# Exploring a minibinder's interface with UPF0102 protein AsFPU1_2836

The target is UPF0102 protein AsFPU1_2836, from Cyanophyceae.

Target sequence: MTSIGQVGEQFVAQWLLSGGWQILQQRWRSPWGEIDLIAQHYNASMVAFVEVKTRKTCNWDGGGVLAITGQKKAKIRQTAAYFLGKYTQFAELPCRFDVALVHYKPCQNNELELDTLTIKIGKSIQWQGYQLTLLDYIEAAF

Starting minibinder: SAEELLDRFIEKVEKIAKENGKVTPEQIFELLKRLIRVFKKNGYSEEEYLKALEVLIKEYKKLQ

A model of the two together, with the target as the first chain:
Amino acid sequence: MTSIGQVGEQFVAQWLLSGGWQILQQRWRSPWGEIDLIAQHYNASMVAFVEVKTRKTCNWDGGGVLAITGQKKAKIRQTAAYFLGKYTQFAELPCRFDVALVHYKPCQNNELELDTLTIKIGKSIQWQGYQLTLLDYIEAAF
Amino acid sequence: SAEELLDRFIEKVEKIAKENGKVTPEQIFELLKRLIRVFKKNGYSEEEYLKALEVLIKEYKKLQ
């Protein structure tokens, strides 16, 4: 069983796949930090570096995009540059820094798995032992 | 040389910091991408330009 953070990241990865993205890396590390997901858009038109925020509550005023500190943003950008240095075939593509907001609840004892469903923003599904909702996906969040 | 190229990027970071008081994360990111492009075009190895990235980031952090 994976951690709730990993479940949230995999949930967003699945949503990106269904939206025409290819997942290049998950939990990719540099000397300065880690990026949750790295994805390339269908037709190789851009690369997205995605921060996934997975929370039990729906209150995002203090926990959403605004909660990402300047230091965290800098570490993500430094890690993204390191990725582009290791995989230079992507270095000339437009880059974007996105934030995915995931709400979760633990599943009840009578959980049902619906792992073939299309993930839609705002729709709750049961997946990997949790009830998950992609609340928002913020393109070019920073 | 690789040192000369890296020094140009270090000087650019220092100039931005002097003029603005700091270098934004977006500014350093764009310089790091340019560094990769320039080093690759000049035929430097992956090890060489990843090392140059590390040096430029260290210089950036000193100025913050």

The structures and binding effects here are model predictions, so experiments might show something different.

## Helix 3 and its neighbours on helix 2

Q: Round 1 tries E54L on the starting design, which is the reference until something improves on it. The binder's Glu54 rests against Trp32 in a target loop. True or false: E54L would cost some binding.

A: True, binding is predicted to weaken, and the reference stays. Leu54 still meets Trp32, and binder Glu46 gains a salt bridge to target Lys86, but binder Phe29 loses contact with target Leu84. A hydrophobic side chain apparently offers no automatic advantage beside this tryptophan.

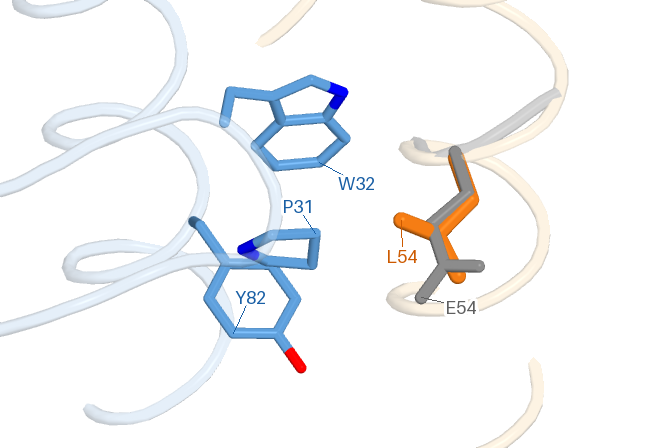
E54L is shown with the old side chain in gray, the new one in orange, and target Pro31, Trp32 and Tyr82 in blue. Each close-up shows one of several predicted models, with close polar atoms joined by dashes; only those that persist from model to model count as bonds in the text.

Q: Round 2 tries L53T+Y60E. Binder Leu53 only grazes target Ala81 and Tyr82, as binder Tyr60 does target Ala74 and Gln78. Does the pair compromise binding?

A: Yes, predicted binding is compromised, and the pair is dropped. Thr53 brushes just Tyr82, and Glu60 just Gln78. The binder's Ile36 and Arg37 lose their packing against target Leu84 and Glu92, respectively. Residues with little direct contact may still help position the helices.

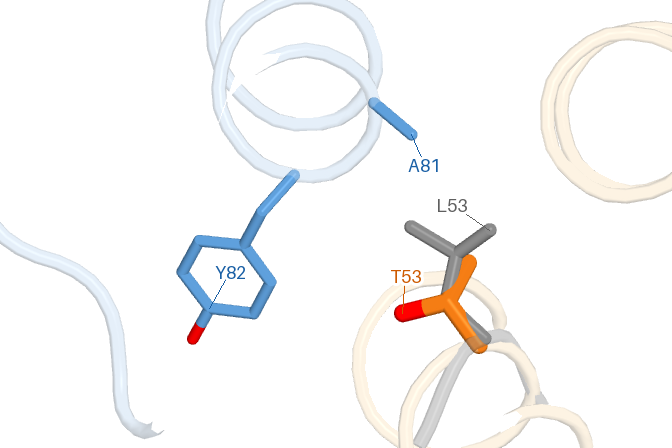
L53T is shown beside target Ala81 and Tyr82.

Q: Round 3 tries K40H+L50E. Binder Lys40 lies against target Thr88 and hydrogen-bonds to it, while binder Leu50 covers target Tyr82, Gly85 and Lys86. Can the pair be regarded as beneficial?

A: No, it is predicted to be detrimental and is not kept. Glu50 retains Tyr82, and both it and binder Glu46 form salt bridges with Lys86, but His40 hardly reaches Thr88. The new charge pairs may not repay the lost hydrogen bond and hydrophobic packing.

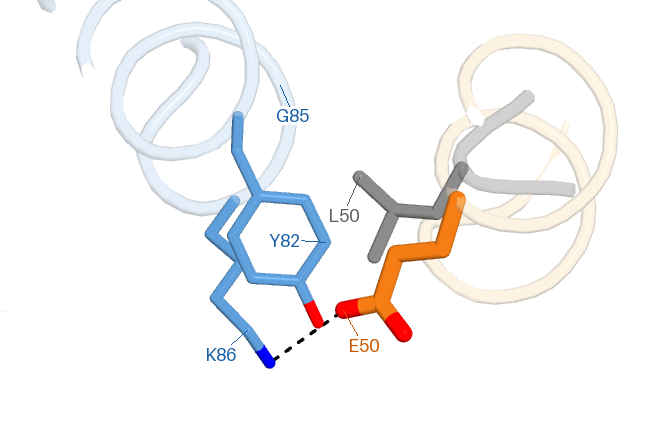
L50E is shown with target Tyr82, Gly85 and Lys86.

Q: Round 4 tries I57K. The binder's Ile57 sits against target Trp32 and Gln78. True or false: this mutation would cost some binding.

A: True, and the predicted loss is large, so Ile57 stays. The variant cannot be placed reliably on the target. A likely reason is that this site suits a branched hydrophobic side chain better than a long, charged one.

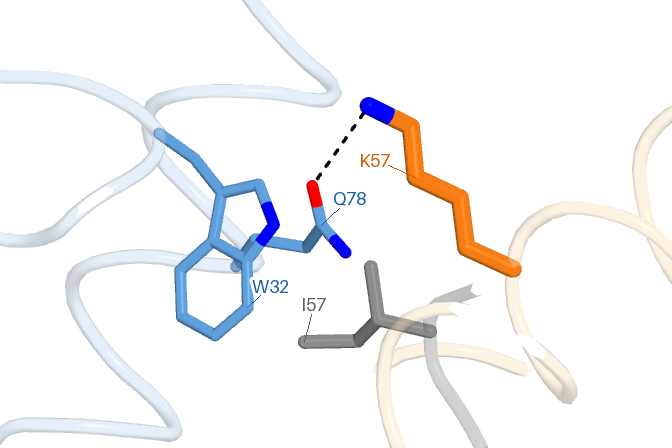
I57K is shown next to target Trp32 and Gln78.

Q: Round 5 tries K33M+K61Y. Binder Lys33, on helix 2, leans on target Leu84, while binder Lys61, on helix 3, skims target Trp32 and Gln78. Tell me if the pair compromises binding.

A: No, predicted binding is about the same, and the reference is unchanged. Met33 contacts target Ala81, Leu84 and Ala91, and Tyr61 hydrogen-bonds to Gln78. Binder Arg37 and Lys40 gain hydrogen bonds to the target backbone, but binder Phe29 loses target Ala80 and Leu84. The gains and losses may cancel.

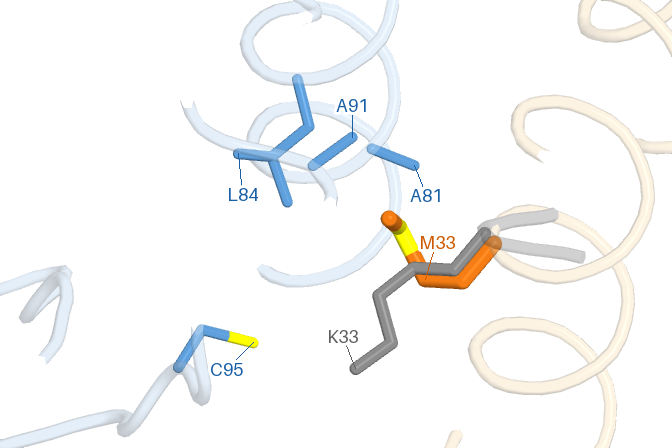
K33M is shown among target Ala81, Leu84, Ala91 and Cys95.

## Helix 2 and the surface around target Arg77

Q: Round 6 tries F29L+K40M. Binder Phe29 nestles among Arg77, Ala80, Ala81 and Leu84 on a target helix and Cys95 and Phe97 on a target strand. Binder Lys40 hydrogen-bonds to target Thr88. Can these mutations be considered beneficial?

A: No, they are predicted to be strongly detrimental and are discarded. No dependable bound structure emerges. Leucine probably fills the ring's space poorly, and methionine cannot supply lysine's hydrogen bond, but the two effects are not separated.

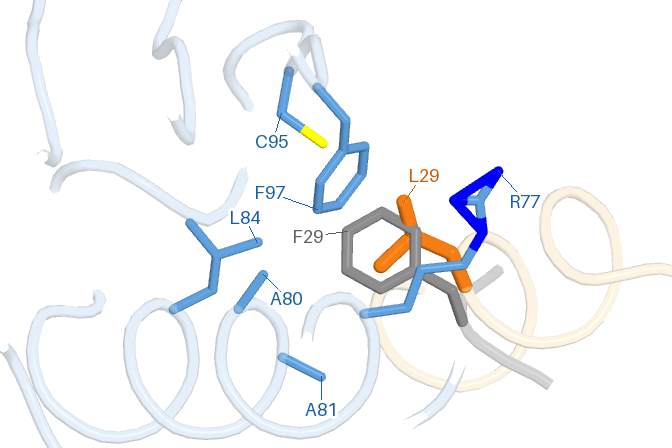
F29L is shown with target Arg77, Ala80, Ala81, Leu84, Cys95 and Phe97.

Q: Round 7 tries F29K+K40Q, replacing the same binder ring between the target's helix and strand, and the same partner of target Thr88. True or false: this would cost binding.

A: True, much of the predicted binding is lost, and the reference stands. The binder's placement is uncertain. Glutamine can still form hydrogen bonds, but Lys29 would bring a positive charge into a largely nonpolar site beside target Arg77, which is plausibly costly.

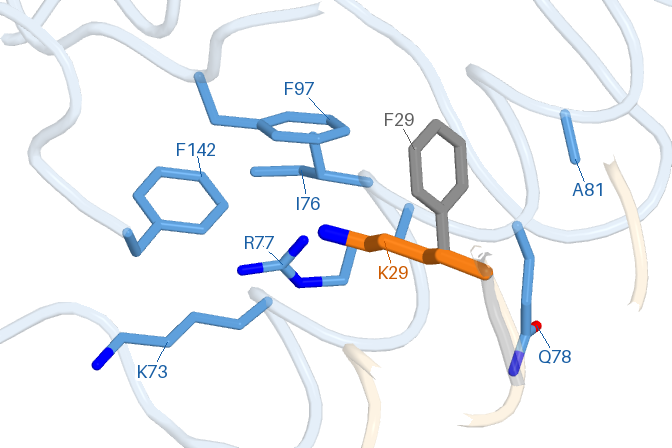
F29K, laid onto the reference's pose, is shown near target Lys73, Arg77, Ala81 and Phe97.

Q: Round 8 tries P25F. The binder's Pro25, early in helix 2, touches target Ala74. Does this compromise binding?

A: Yes, severely in the prediction, and the mutation is rejected. There is no trustworthy complex to inspect, but a bulky ring may not fit so close to the target helix.

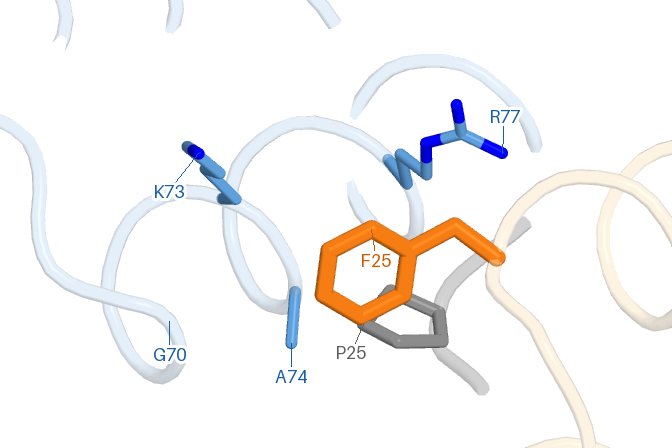
P25F is shown with target Gly70, Lys73, Ala74 and Arg77.

Q: Round 9 tries P25D+K33M. Binder Pro25 meets target Ala74, and binder Lys33 meets target Leu84. Can the pair be regarded as beneficial for engaging the target?

A: Yes, it is predicted to be beneficial and becomes the reference. Asp25 contacts target Ala74 and Arg77, and Met33 contacts target Leu84 and Ala91. Binder Arg37 and Lys40 gain hydrogen bonds to the backbones of target Ala91 and Thr88, although binder Glu26 loses Arg77 and binder Phe29 loses Leu84. A small acidic residue may suit the nearby arginine, but neither mutation is tested alone.

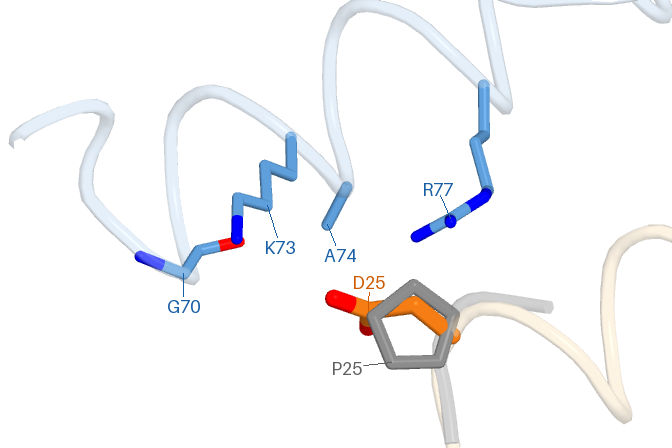
P25D is shown near target Gly70, Lys73, Ala74 and Arg77.

Q: Round 10 tries D25S on that reference, whose Asp25 lies against target Ala74 and Arg77. True or false: the binder would lose some binding.

A: False; it is predicted to gain binding, and Ser25 joins Met33 in the new reference. Serine keeps Ala74 and hydrogen-bonds to Arg77, while binder Glu26 regains contact with that arginine. Small size and a well-placed hydroxyl seem to matter more here than negative charge.

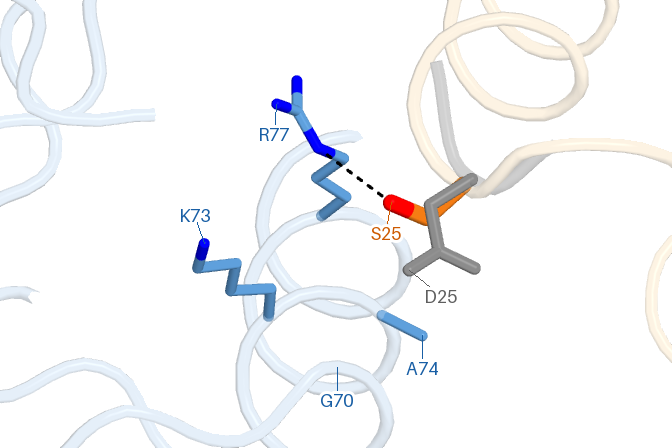
D25S is shown beside target Gly70, Lys73, Ala74 and Arg77.

Q: Round 11 tries F29V. Binder Phe29 now contacts target Arg77, Ala80, Ala81, Cys95 and Phe97. Tell me if this compromises binding.

A: Yes, predicted binding falls sharply, and Phe29 stays. The variant has no convincing bound arrangement. This lone mutation suggests that hydrophobicity is not enough, since valine is probably too short to span the target's helix and strand.

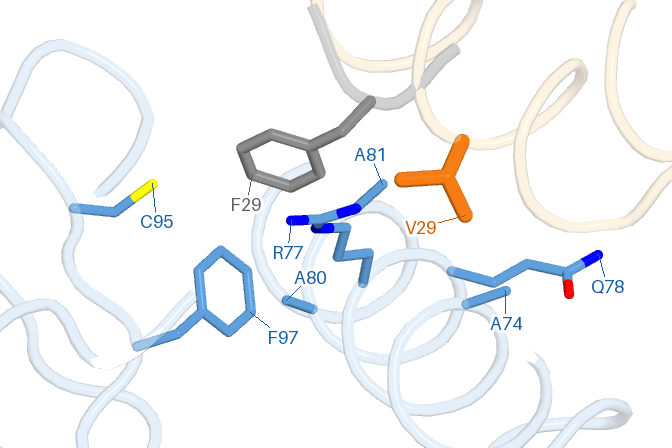
F29V is shown among target Arg77, Ala80, Ala81, Cys95 and Phe97.

## Both binder helices along the target helix and strand

Q: Round 12 tries R37N+Y60W. Binder Arg37 hydrogen-bonds to the backbone of target Ala91 and rests on target Glu92. Binder Tyr60 grazes target Ala74 and Gln78. Can this pair be counted as beneficial?

A: No, it is predicted to be detrimental and is set aside. Asn37 loses the hydrogen bond and scarcely reaches Glu92, while Trp60 remains as marginal as tyrosine. The shorter reach at position 37 may contribute.

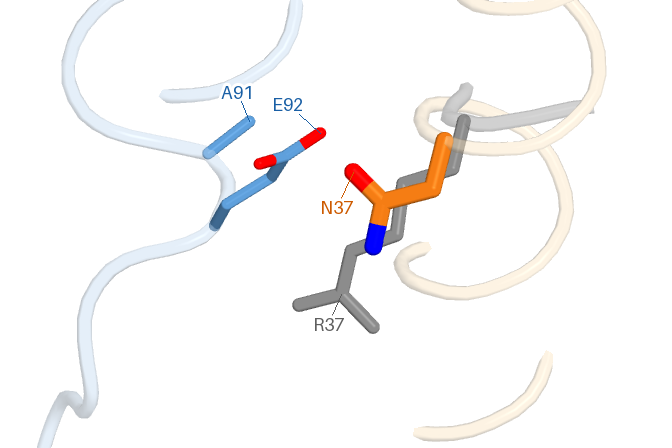
R37N is shown with target Ala91 and Glu92.

Q: Round 13 tries F29L+Y49W. Binder Phe29 occupies the site around target Ala81 and Phe97, while binder Tyr49, on helix 3, lies over target Gly85 and Thr88. True or false: the pair would cost binding.

A: True, the predicted loss is large, and neither mutation is kept. No reliable complex is obtained. The other Phe29 replacements make leucine a suspect, although the bulk of Trp49 could also matter.

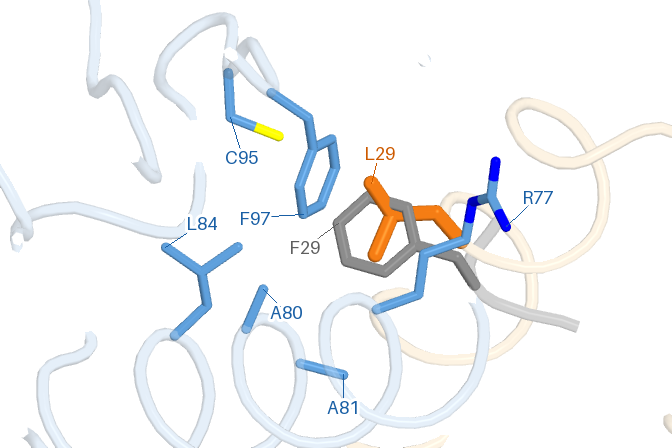
F29L is shown beside target Arg77, Ala81, Leu84, Cys95 and Phe97.

Q: Round 14 tries Y49R alone, replacing the binder ring that covers target Gly85 and Thr88. Does it compromise binding?

A: It doesn't; it greatly strengthens predicted binding and enters the reference. Arg49 keeps Thr88 and hydrogen-bonds to the backbone of Gly85, while binder Ile36 gains contact with target Ala81. Tyr49 has such a bond in the starting design but lacks it going into this round. A flexible donor may reach that backbone more easily, though the contacts do not fully explain so large a gain.

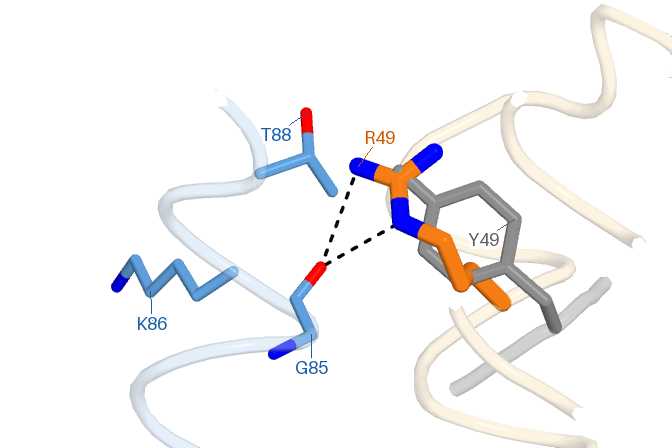
Y49R is shown with target Gly85, Lys86 and Thr88.

Q: Round 15 tries E26Q+F29E. Binder Glu26 now only brushes target Arg77, while binder Phe29 contacts target Arg77, Ala81, Cys95 and Phe97. Can these mutations be regarded as beneficial?

A: No, they are predicted to be highly detrimental and are dropped. Glu29 forms a salt bridge with Arg77 but loses the ring's packing, and Gln26 makes no lasting contact. Binder Ser25 and Arg37 also lose their hydrogen bonds to the target. A charge pair seems a poor substitute for filling this site.

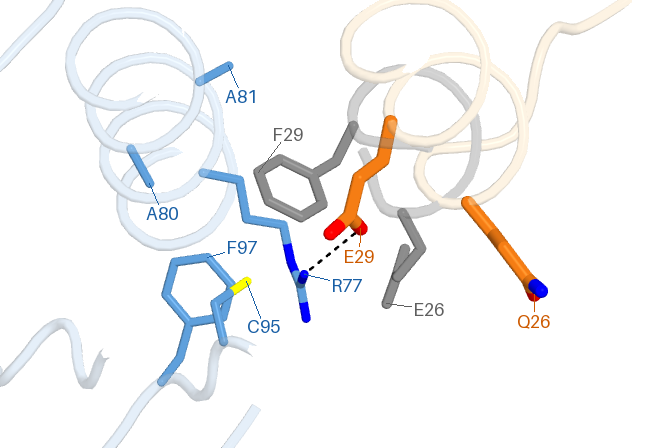
E26Q+F29E is shown with target Arg77, Ala80, Ala81, Cys95 and Phe97.

Q: Round 16 tries E46F. The binder's Glu46, on helix 3, makes only glancing contact with target Lys86. True or false: this would cost some binding.

A: True, predicted binding declines, so Glu46 stays. Phe46 settles against Lys86, and binder Phe29 regains target Ala80, so the contacts do not explain the loss. Removing a negative charge near the lysine is one possible cause.

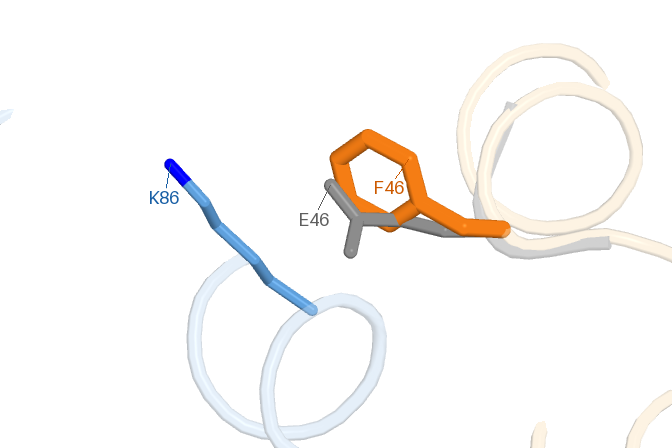
E46F is shown next to target Lys86.

Q: Round 17 tries R37I+I57V. Binder Arg37 bonds to the backbone of target Ala91 and touches target Glu92, while binder Ile57 meets target Trp32 and Gln78. Tell me if the pair compromises binding.

A: No, predicted binding is essentially intact, but without a gain the reference stays. Ile37 keeps Glu92 and loses the hydrogen bond, Val57 keeps isoleucine's partners, and binder Leu53 gains packing against target Tyr82. The bond may be dispensable, or the packing may compensate.

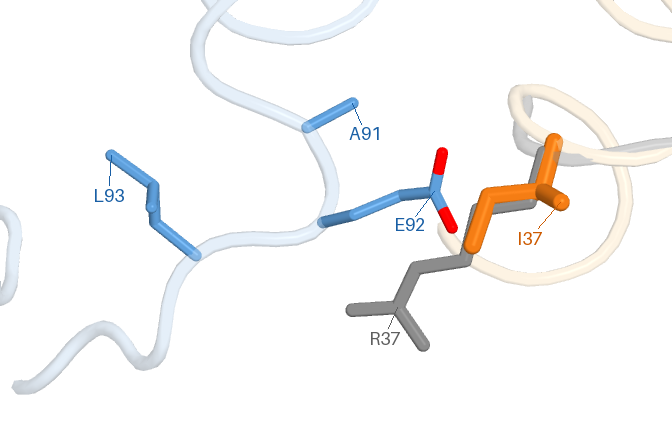
R37I is shown near target Ala91, Glu92 and Leu93.

## The whole interface

The best design comes from round 14 and carries P25S+K33M+Y49R relative to the start. Its predicted binding is far better than the starting design's, and its interface is modelled with confidence.

Final sequence: SAEELLDRFIEKVEKIAKENGKVTSEQIFELLMRLIRVFKKNGYSEEERLKALEVLIKEYKKLQ

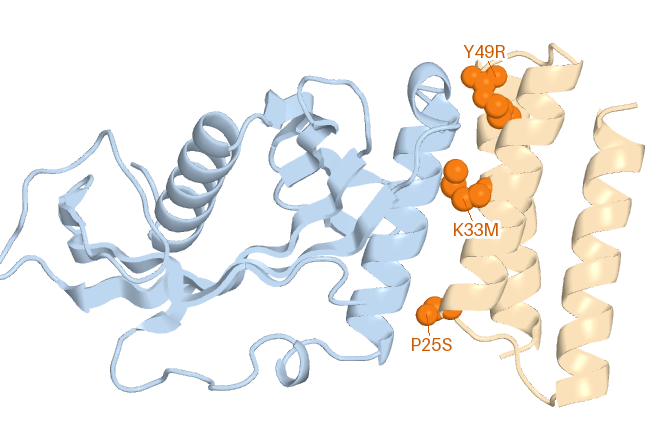
The final complex shows the target in pale blue, the binder in pale orange, and side chains that differ from the start as orange spheres.

The predictions favor a binder anchored by Phe29 against target Arg77, Ala81, Cys95 and Phe97. The binder's hydrophobic Leu32, Met33, Ile36 and Leu50 cover the target helix from Ala81 to Lys86. Beside target Trp32, glutamate is preferred to leucine at binder position 54, and position 57 suits a branched hydrophobic residue, with valine tolerated in the pair tested.

Around that core, the predictions favor well-placed hydrogen bonds, especially from the binder's small Ser25 to target Arg77 and from its long Arg49 to the backbone of target Gly85. Binder Lys40 and Arg37 reach the target backbone at Thr88 and Ala91, although Arg37 appears replaceable in some settings.

They argue against shrinking or charging binder position 29, placing a bulky ring at 25, or putting lysine at 57. They also discourage trading the binder's Glu46 or Glu54 for hydrophobic residues, or giving up nonpolar packing to gain a salt bridge.